Redesigning a minibinder against a bacterial DinB-like protein

The surface this binder covered was a mostly greasy stretch of helices on a bacterial DinB-like domain-containing protein. An exposed phenylalanine lay toward one end, with an aspartate beside it. Leucines, valines and a threonine filled the middle, and the far end reached a glutamine and the target's loose N-terminus. The binder was a helical miniprotein of 63 residues.

Target sequence: MALADVSTDLAFWRPSPERHNIAEIALHHAYFVRSVRGRLSGAGAGAPLEPFVLEGDEWFPVSDESRLTWHRIRDVVDTEQRRLAAVVVDAGADRAEAFDLVLGITCHAVYHAGQVQLIKRLRS

Starting binder: SSFEELKEELREEADRALDGYDLEDFAEIIIEINEMILEGELTPEEIEEIAEILEEILRRRRR

Folding the sequences together gives this model.
Amino acid sequence: MALADVSTDLAFWRPSPERHNIAEIALHHAYFVRSVRGRLSGAGAGAPLEPFVLEGDEWFPVSDESRLTWHRIRDVVDTEQRRLAAVVVDAGADRAEAFDLVLGITCHAVYHAGQVQLIKRLRS
Amino acid sequence: SSFEELKEELREEADRALDGYDLEDFAEIIIEINEMILEGELTPEEIEEIAEILEEILRRRRR
Repeated sequence: MALADVSTDLAFWRPSPERHNIAEIALHHAYFVRSVRGRLSGAGAGAPLEPFVLEGDEWFPVSDESRLTWHRIRDVVDTEQRRLAAVVVDAGADRAEAFDLVLGITCHAVYHAGQVQLIKRLRS
Repeated sequence: SSFEELKEELREEADRALDGYDLEDFAEIIIEINEMILEGELTPEEIEEIAEILEEILRRRRR
């Protein structure tokens, strides 16, 4: 997701009350990156992940910096991406599930990058 | 260009991975693409081209 040039004001701006802002999309993506990491770590049913930065499931409403700063949200995204990369390297590449999960999270990243780009164009 | 080289590498490593060999190189190119998307190093047009390649890979996976 193209987050590097997103100001705090843009990050929390909503195109309409029913739509997600960039900050929510970033958290949503990081949540799923974390989930893929858990599955690749051989987590299965018995290996819990550390708590996510916010409580909830899939979507984490944030309308301003009162819950998390934009800097902190960007840090969460970067951290989860680096953690996923480390697990993929350590696990090797001999599992069919790893192929599907890595491909799927890439498609997820492409999809949400499109949403972020659209929000940028709608605001400008 | 380096983007054309990236696409070629993605296709090549996907082919090898789909044939059951060496998923490690496929994972590395995918991680690189994810980082480029996050850092804004790809234009919207380049992201669309990546999406088309990913769709092709998905179709071959499910055959």

All structures and outcomes here were computed, so the verdicts reflect predictions rather than measured affinities.

At the start, binder residues A17, L18, L23, F26, I57 and R61 surrounded the target's F99. The binder's second helix ran across the middle of the site toward the target's N-terminus, with its third helix alongside. Each trial edited the best design so far, called the parent.

Trial 1 combined L23D and R61Q, and came out behind in the prediction. In the parent, L23 rested on target A93, R95 and F99, while R61 touched F99, hydrogen-bonded to the A96 backbone and formed a salt bridge with D100. The variant could not be placed reliably, so its contacts were unknown. Putting a charge against a greasy patch and removing a salt bridge were both plausible costs.

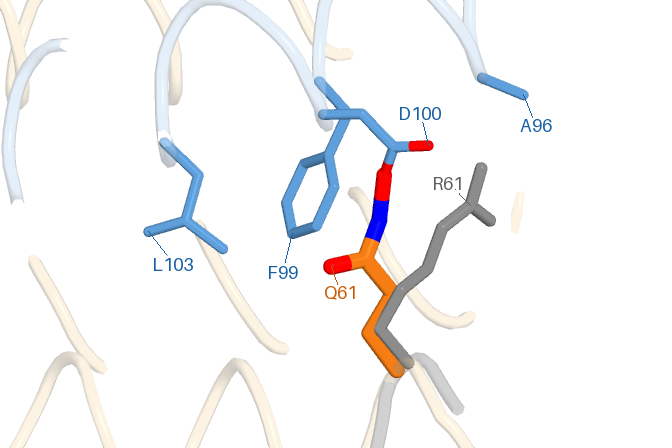
R61Q near target A96, F99, D100 and L103, with the old side chain gray, the new one orange and target residues blue. Throughout, dashed lines are the polar contacts of just the one model drawn; the text goes by what most predictions agree on, which may be fewer bonds.

Trial 2, with L18V and L54A, was expected to be a weaker binder. L18 had leaned on target F99, and L54, in the third helix, had covered target L103, T106 and C107. No dependable model of the complex emerged. Both edits shortened a hydrophobic side chain and may have left gaps, though their effects could not be separated.

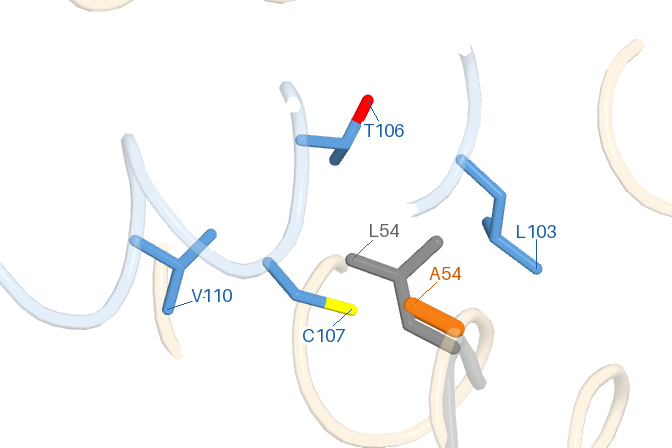
L54A beside target L103, T106, C107 and V110.

Trial 3 made the loop edit G40A, and the prediction stayed about level. The glycine had only grazed target A2, whereas alanine settled against it. Binder L23 also gained contact with target A98, and binder N34 with target Q81. The extra contact brought no clear advantage, and the edit was not kept.

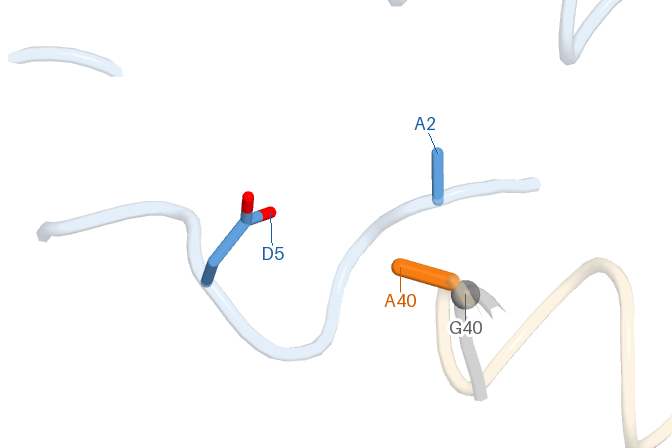
G40A near target A2 and D5.

Trial 4 paired L23F with F26K and fell behind the parent in the prediction. Both original residues, in the second helix, had pressed on target F99, with L23 also reaching A93 and R95. The variant's position on the target was uncertain. Lysine is a poor substitute for an aromatic ring in a hydrophobic cluster, but the added bulk at 23 could also have mattered.

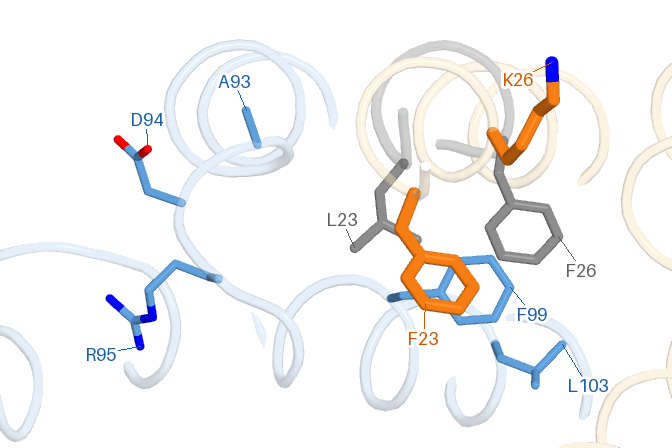
L23F and F26K near target A93, R95, F99 and L103.

Trial 5 introduced E24A, which was expected to make a stronger binder. The glutamate had brushed target V89 and A93 from the second helix. Alanine made no lasting contact, while its neighbor L23 picked up target A98. Removing a charge from the edge of a nonpolar patch may have helped, as may alanine's preference for helices. This design became the parent.

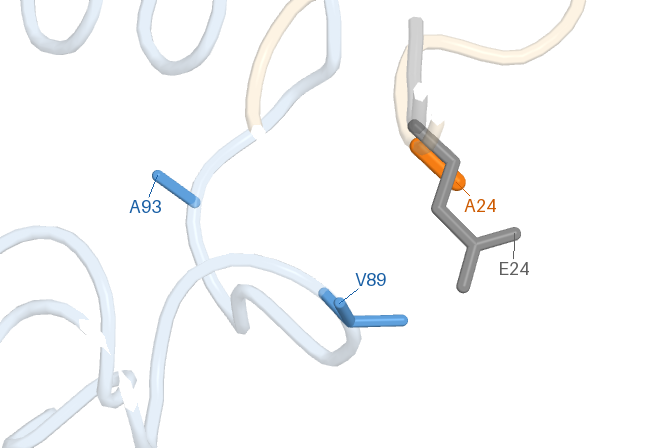
E24A near target V89 and A93.

In trial 6, I37F and I47Q together came out behind in the prediction. I37, late in the second helix, had touched target A109 and made a backbone hydrogen bond with target M1. I47, in the third helix, had lain against target V110. The model found no convincing arrangement for the variant. A ring may have crowded this end of the site, or glutamine may have covered the valine poorly.

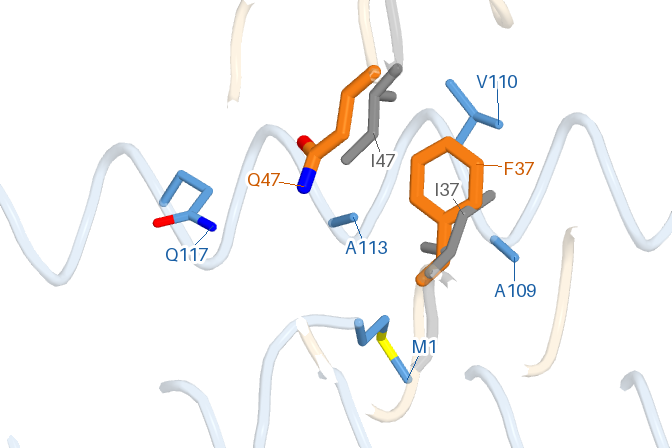
I37F and I47Q near target M1, A109, V110 and A113.

Trial 7 tried A17E with L38Q, and a much weaker binder was expected. A17 had sat against target F99, its backbone hydrogen-bonded to target R95, while L38 had nestled among target M1, V77 and Q81. The complex could no longer be modelled with confidence. Both edits made a nonpolar contact polar, which probably raised the cost of shedding water on binding.

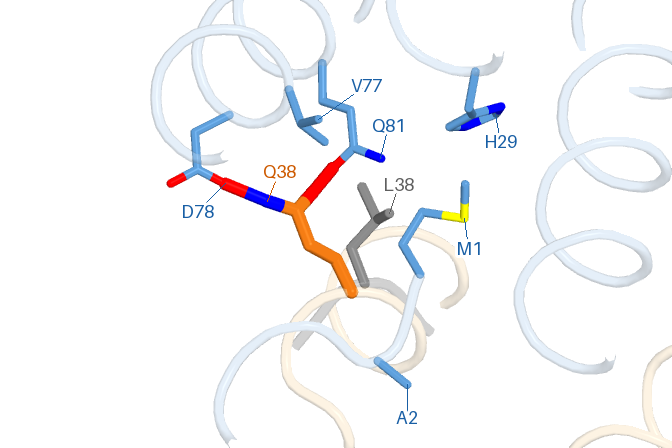
L38Q among target M1, A2, V77 and Q81.

Trial 8 tested A27I alone and drew roughly even with the parent in the prediction. Alanine and isoleucine both touched target V88 from the second helix, and binder L23 lost its contact with target A98. The larger side chain fitted without finding a new partner, and the parent stayed as it was.

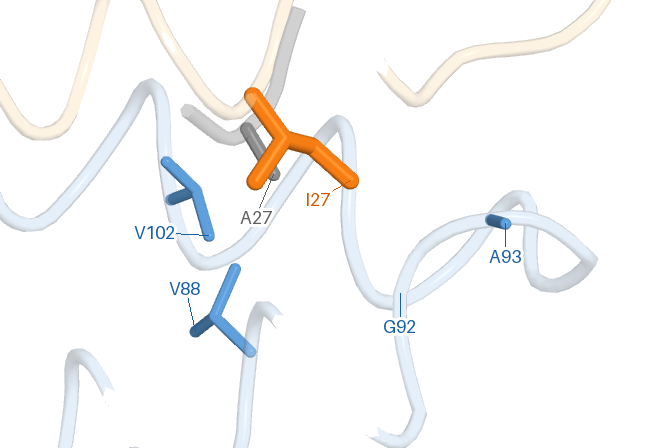
A27I beside target V88, G92, A93 and V102.

Trial 9 combined D19K with A27I and came out ahead in the prediction. Position 19, in the first helix, had no persistent target contact as either aspartate or lysine. I27 now reached target A93 as well as V88, while binder L23 let go of target A98 and binder I31 of target L84. Since A27I alone had changed little, D19K seemed to make the difference, at least alongside I27. The contacts did not show how, although easing charge repulsion within this acidic binder was one possibility. Both edits joined E24A in the new parent.

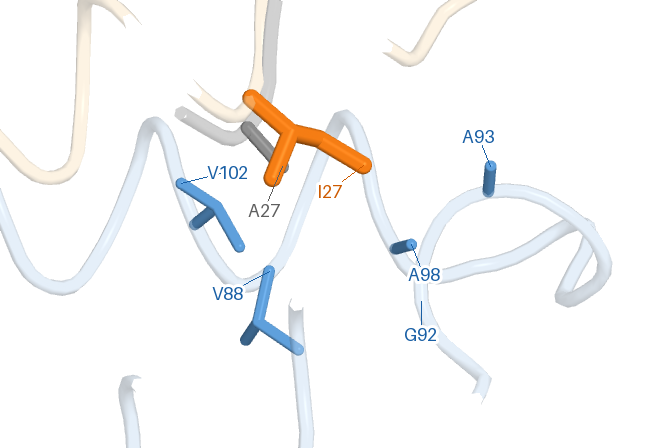
A27I near target V88, G92, A93 and A98.

Trial 10 made the single edit I30F and was expected to bind more weakly. I30 had rested on target V102 and T106 in the middle of the site. Phenylalanine kept those contacts and added target L103, and the second helix made further contacts through I27 and I31. However, binder L54 lost target L103, and binder I57 lost target F99. The ring apparently gained its place at the third helix's expense.

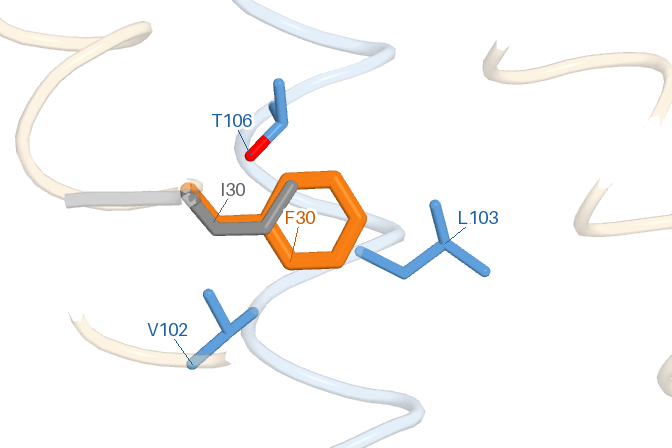
I30F against target V102, L103 and T106.

With R61L, trial 11 came out far behind in the prediction. The arginine, near the end of the third helix, had lain on target F99 and paired with target D100. The leucine variant had no reliable placement. Leucine can cover a ring but cannot complement an aspartate, so arginine's charge and reach probably mattered. That reading also fitted trial 1, which included a neutral glutamine here.

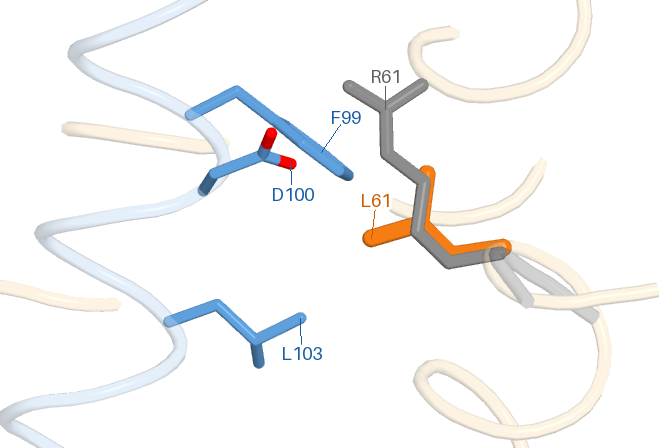
R61L near target F99, D100 and L103.

Trial 12 put I33Y together with R61L and was likewise expected to be a far weaker binder. I33 had only skimmed target T106, and R61's salt bridge to target D100 was again removed. The binding arrangement remained unresolved. Because R61L alone had caused a large drop, the trial showed only that tyrosine did not rescue it.

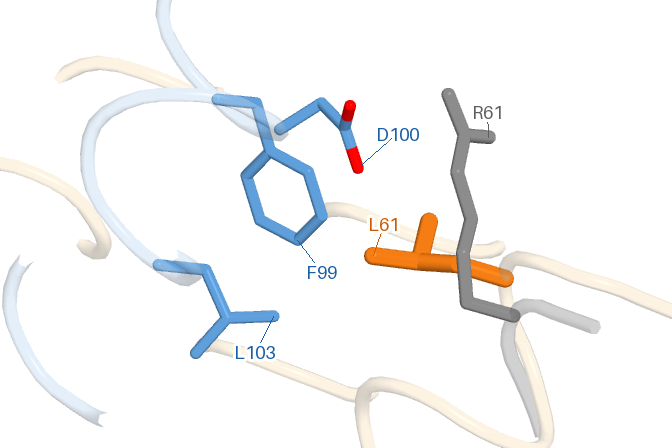
R61L beside target F99, D100 and L103, in the variant that also carried I33Y.

Trial 13, carrying I27V and I50A, landed well behind in the prediction. Valine kept target V88 but no longer reached A93. In the third helix, I50's faint contact with target V110 disappeared. These small losses hardly explained so large a drop, especially as alanine had been tolerated at 27. I50 may have supported the binder's own core, but it was not tested alone.

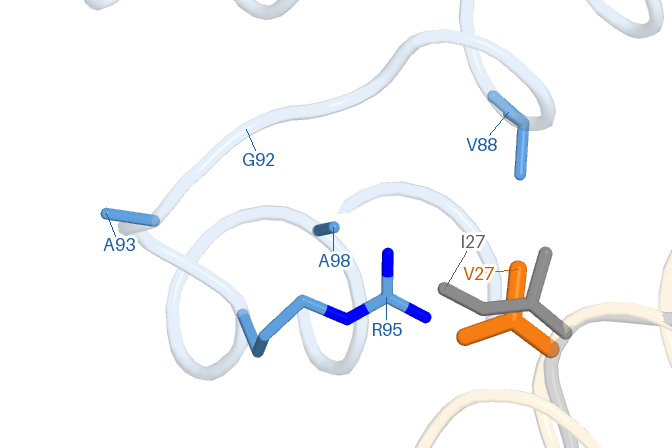
I27V near target V88, G92 and A93.

Trial 14 brought in A17M and I33L, and the expected result was a much weaker binder. Methionine touched target F99 as alanine had, and leucine grazed target T106 as isoleucine had. Nearby, binder L18 lost its hold on F99. The longer methionine may have displaced its neighbor, though a change in the binder's internal packing at 33 was also possible.

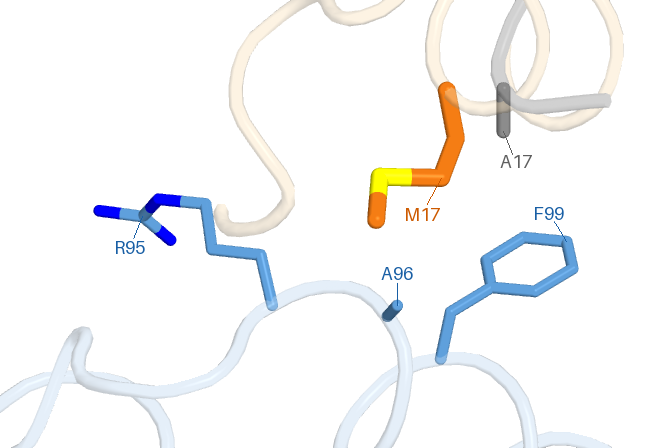
A17M beside target R95, A96 and F99.

In trial 15, L23F and I57M trailed far behind in the prediction. L23 had touched only target F99 in this parent, whereas phenylalanine also reached A93, R95 and A96. Methionine at 57 retained target F99 and L103. Farther along the second helix, binder I31 lost target A85 and binder I37 lost target A109. Bulk at one end may have tilted that helix, although L23F was not isolated here or in trial 4.

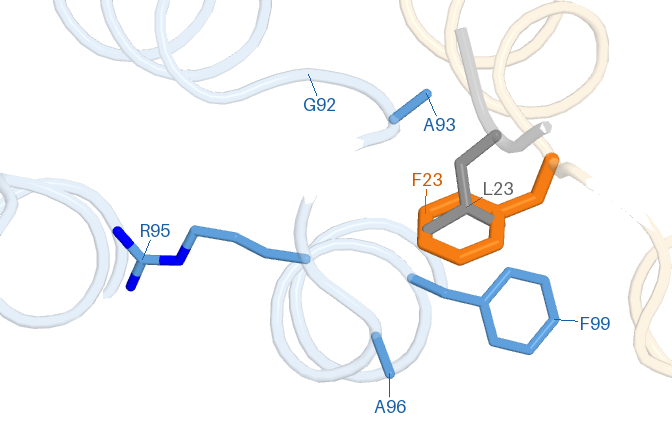
L23F among target A93, R95, A96 and F99.

Trial 16 installed A51Y and L54F, giving what was expected to be a far weaker binder. A51 had been at the fringe of target V110, and L54 had fitted against target L103, T106 and C107. No trustworthy complex was obtained. Rings on adjacent turns of the third helix may have been too bulky to lie against the target's helix.

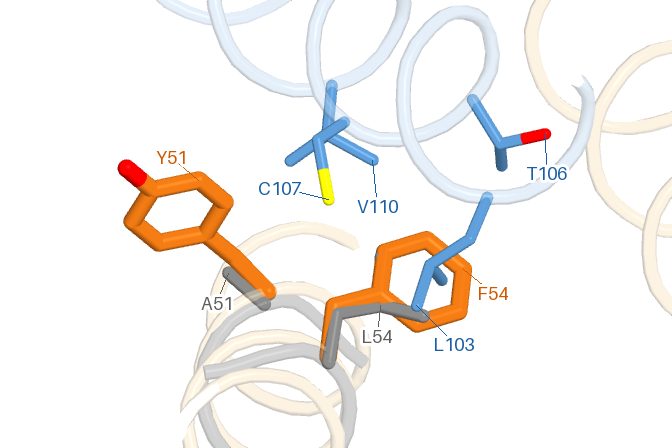
L54F and A51Y facing target L103, T106, C107 and V110.

Trial 17 joined L23I to G40F and came out behind in the prediction. Isoleucine kept target F99 and added both side-chain contact and a backbone hydrogen bond with target A93. At 40, a glancing contact with target A2 gave way to equally light ones with L3 and Q117. Meanwhile, binder L54 lost target L103 and binder I57 lost target F99. As in trial 10, local gains seemed to come with a looser third helix.

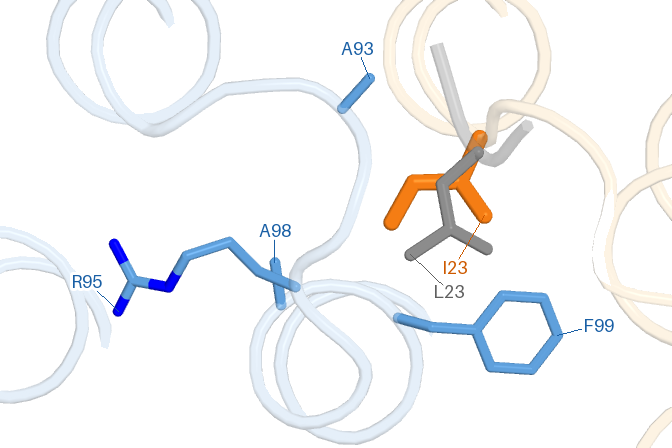
L23I near target A93, R95, A98 and F99.

Trial 18 combined N34Q and I37L, and was expected to be a much stronger binder. N34 had touched and hydrogen-bonded to target T106. Glutamine, one carbon longer, did the same while also bonding to target Q81. L37 preserved the backbone hydrogen bonds with target M1 and A2 and the contact with A109, and added V110. Binder L38 gained target V77, although binder L54 lost target L103. Better polar reach and a better hydrophobic fit could both have contributed, and both edits were kept.

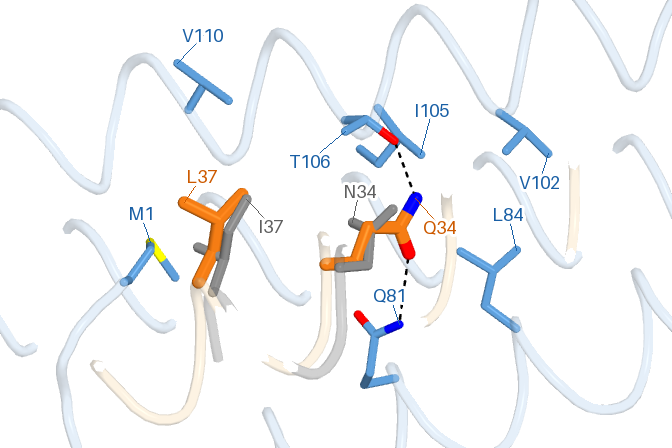
I37L and N34Q near target M1, Q81, T106 and V110.

That design was the best of the run. It carried D19K, E24A, A27I, N34Q and I37L, had a confidently modelled interface, and came out far ahead of the start in the prediction.

Final binder: SSFEELKEELREEADRALKGYDLADFIEIIIEIQEMLLEGELTPEEIEEIAEILEEILRRRRR

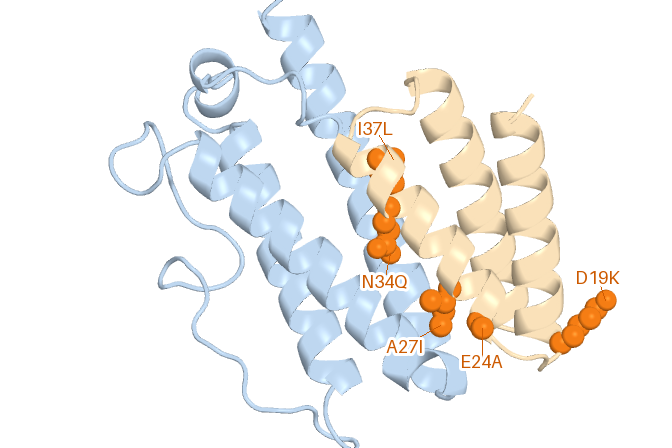
The final complex, with the target pale blue, the binder pale orange and the side chains that differ from the start as orange spheres.

For this target, the predictions favored a close hydrophobic collar around its F99, supplied by binder A17, L18, L23, F26 and I57. They also favored arginine at binder position 61, where it could touch that ring and pair with target D100. Across the middle, they preferred aliphatic side chains: binder I27 and I31 on target V88 and A85, I30 on target V102 and T106, and L54 and L58 along the target helix from L103 to C107.

At the far end, the favored combination was glutamine at binder position 34, bridging target Q81 and T106, and leucines at 37 and 38. These covered target A109, V110 and V77 while their backbones bonded to the target's N-terminus. Outside the main contacts, alanine at binder position 24 was preferred to glutamate, and lysine at 19 helped in the company of I27.

The predictions argued against losing binder R61 or placing phenylalanine at 30. Paired edits suggested, less directly, avoiding polar replacements for hydrophobic contacts, added bulk around target F99, and a much smaller or larger residue at binder position 54. Extra contact at one position was not enough, and the favored designs kept both the second and third helices seated on the target.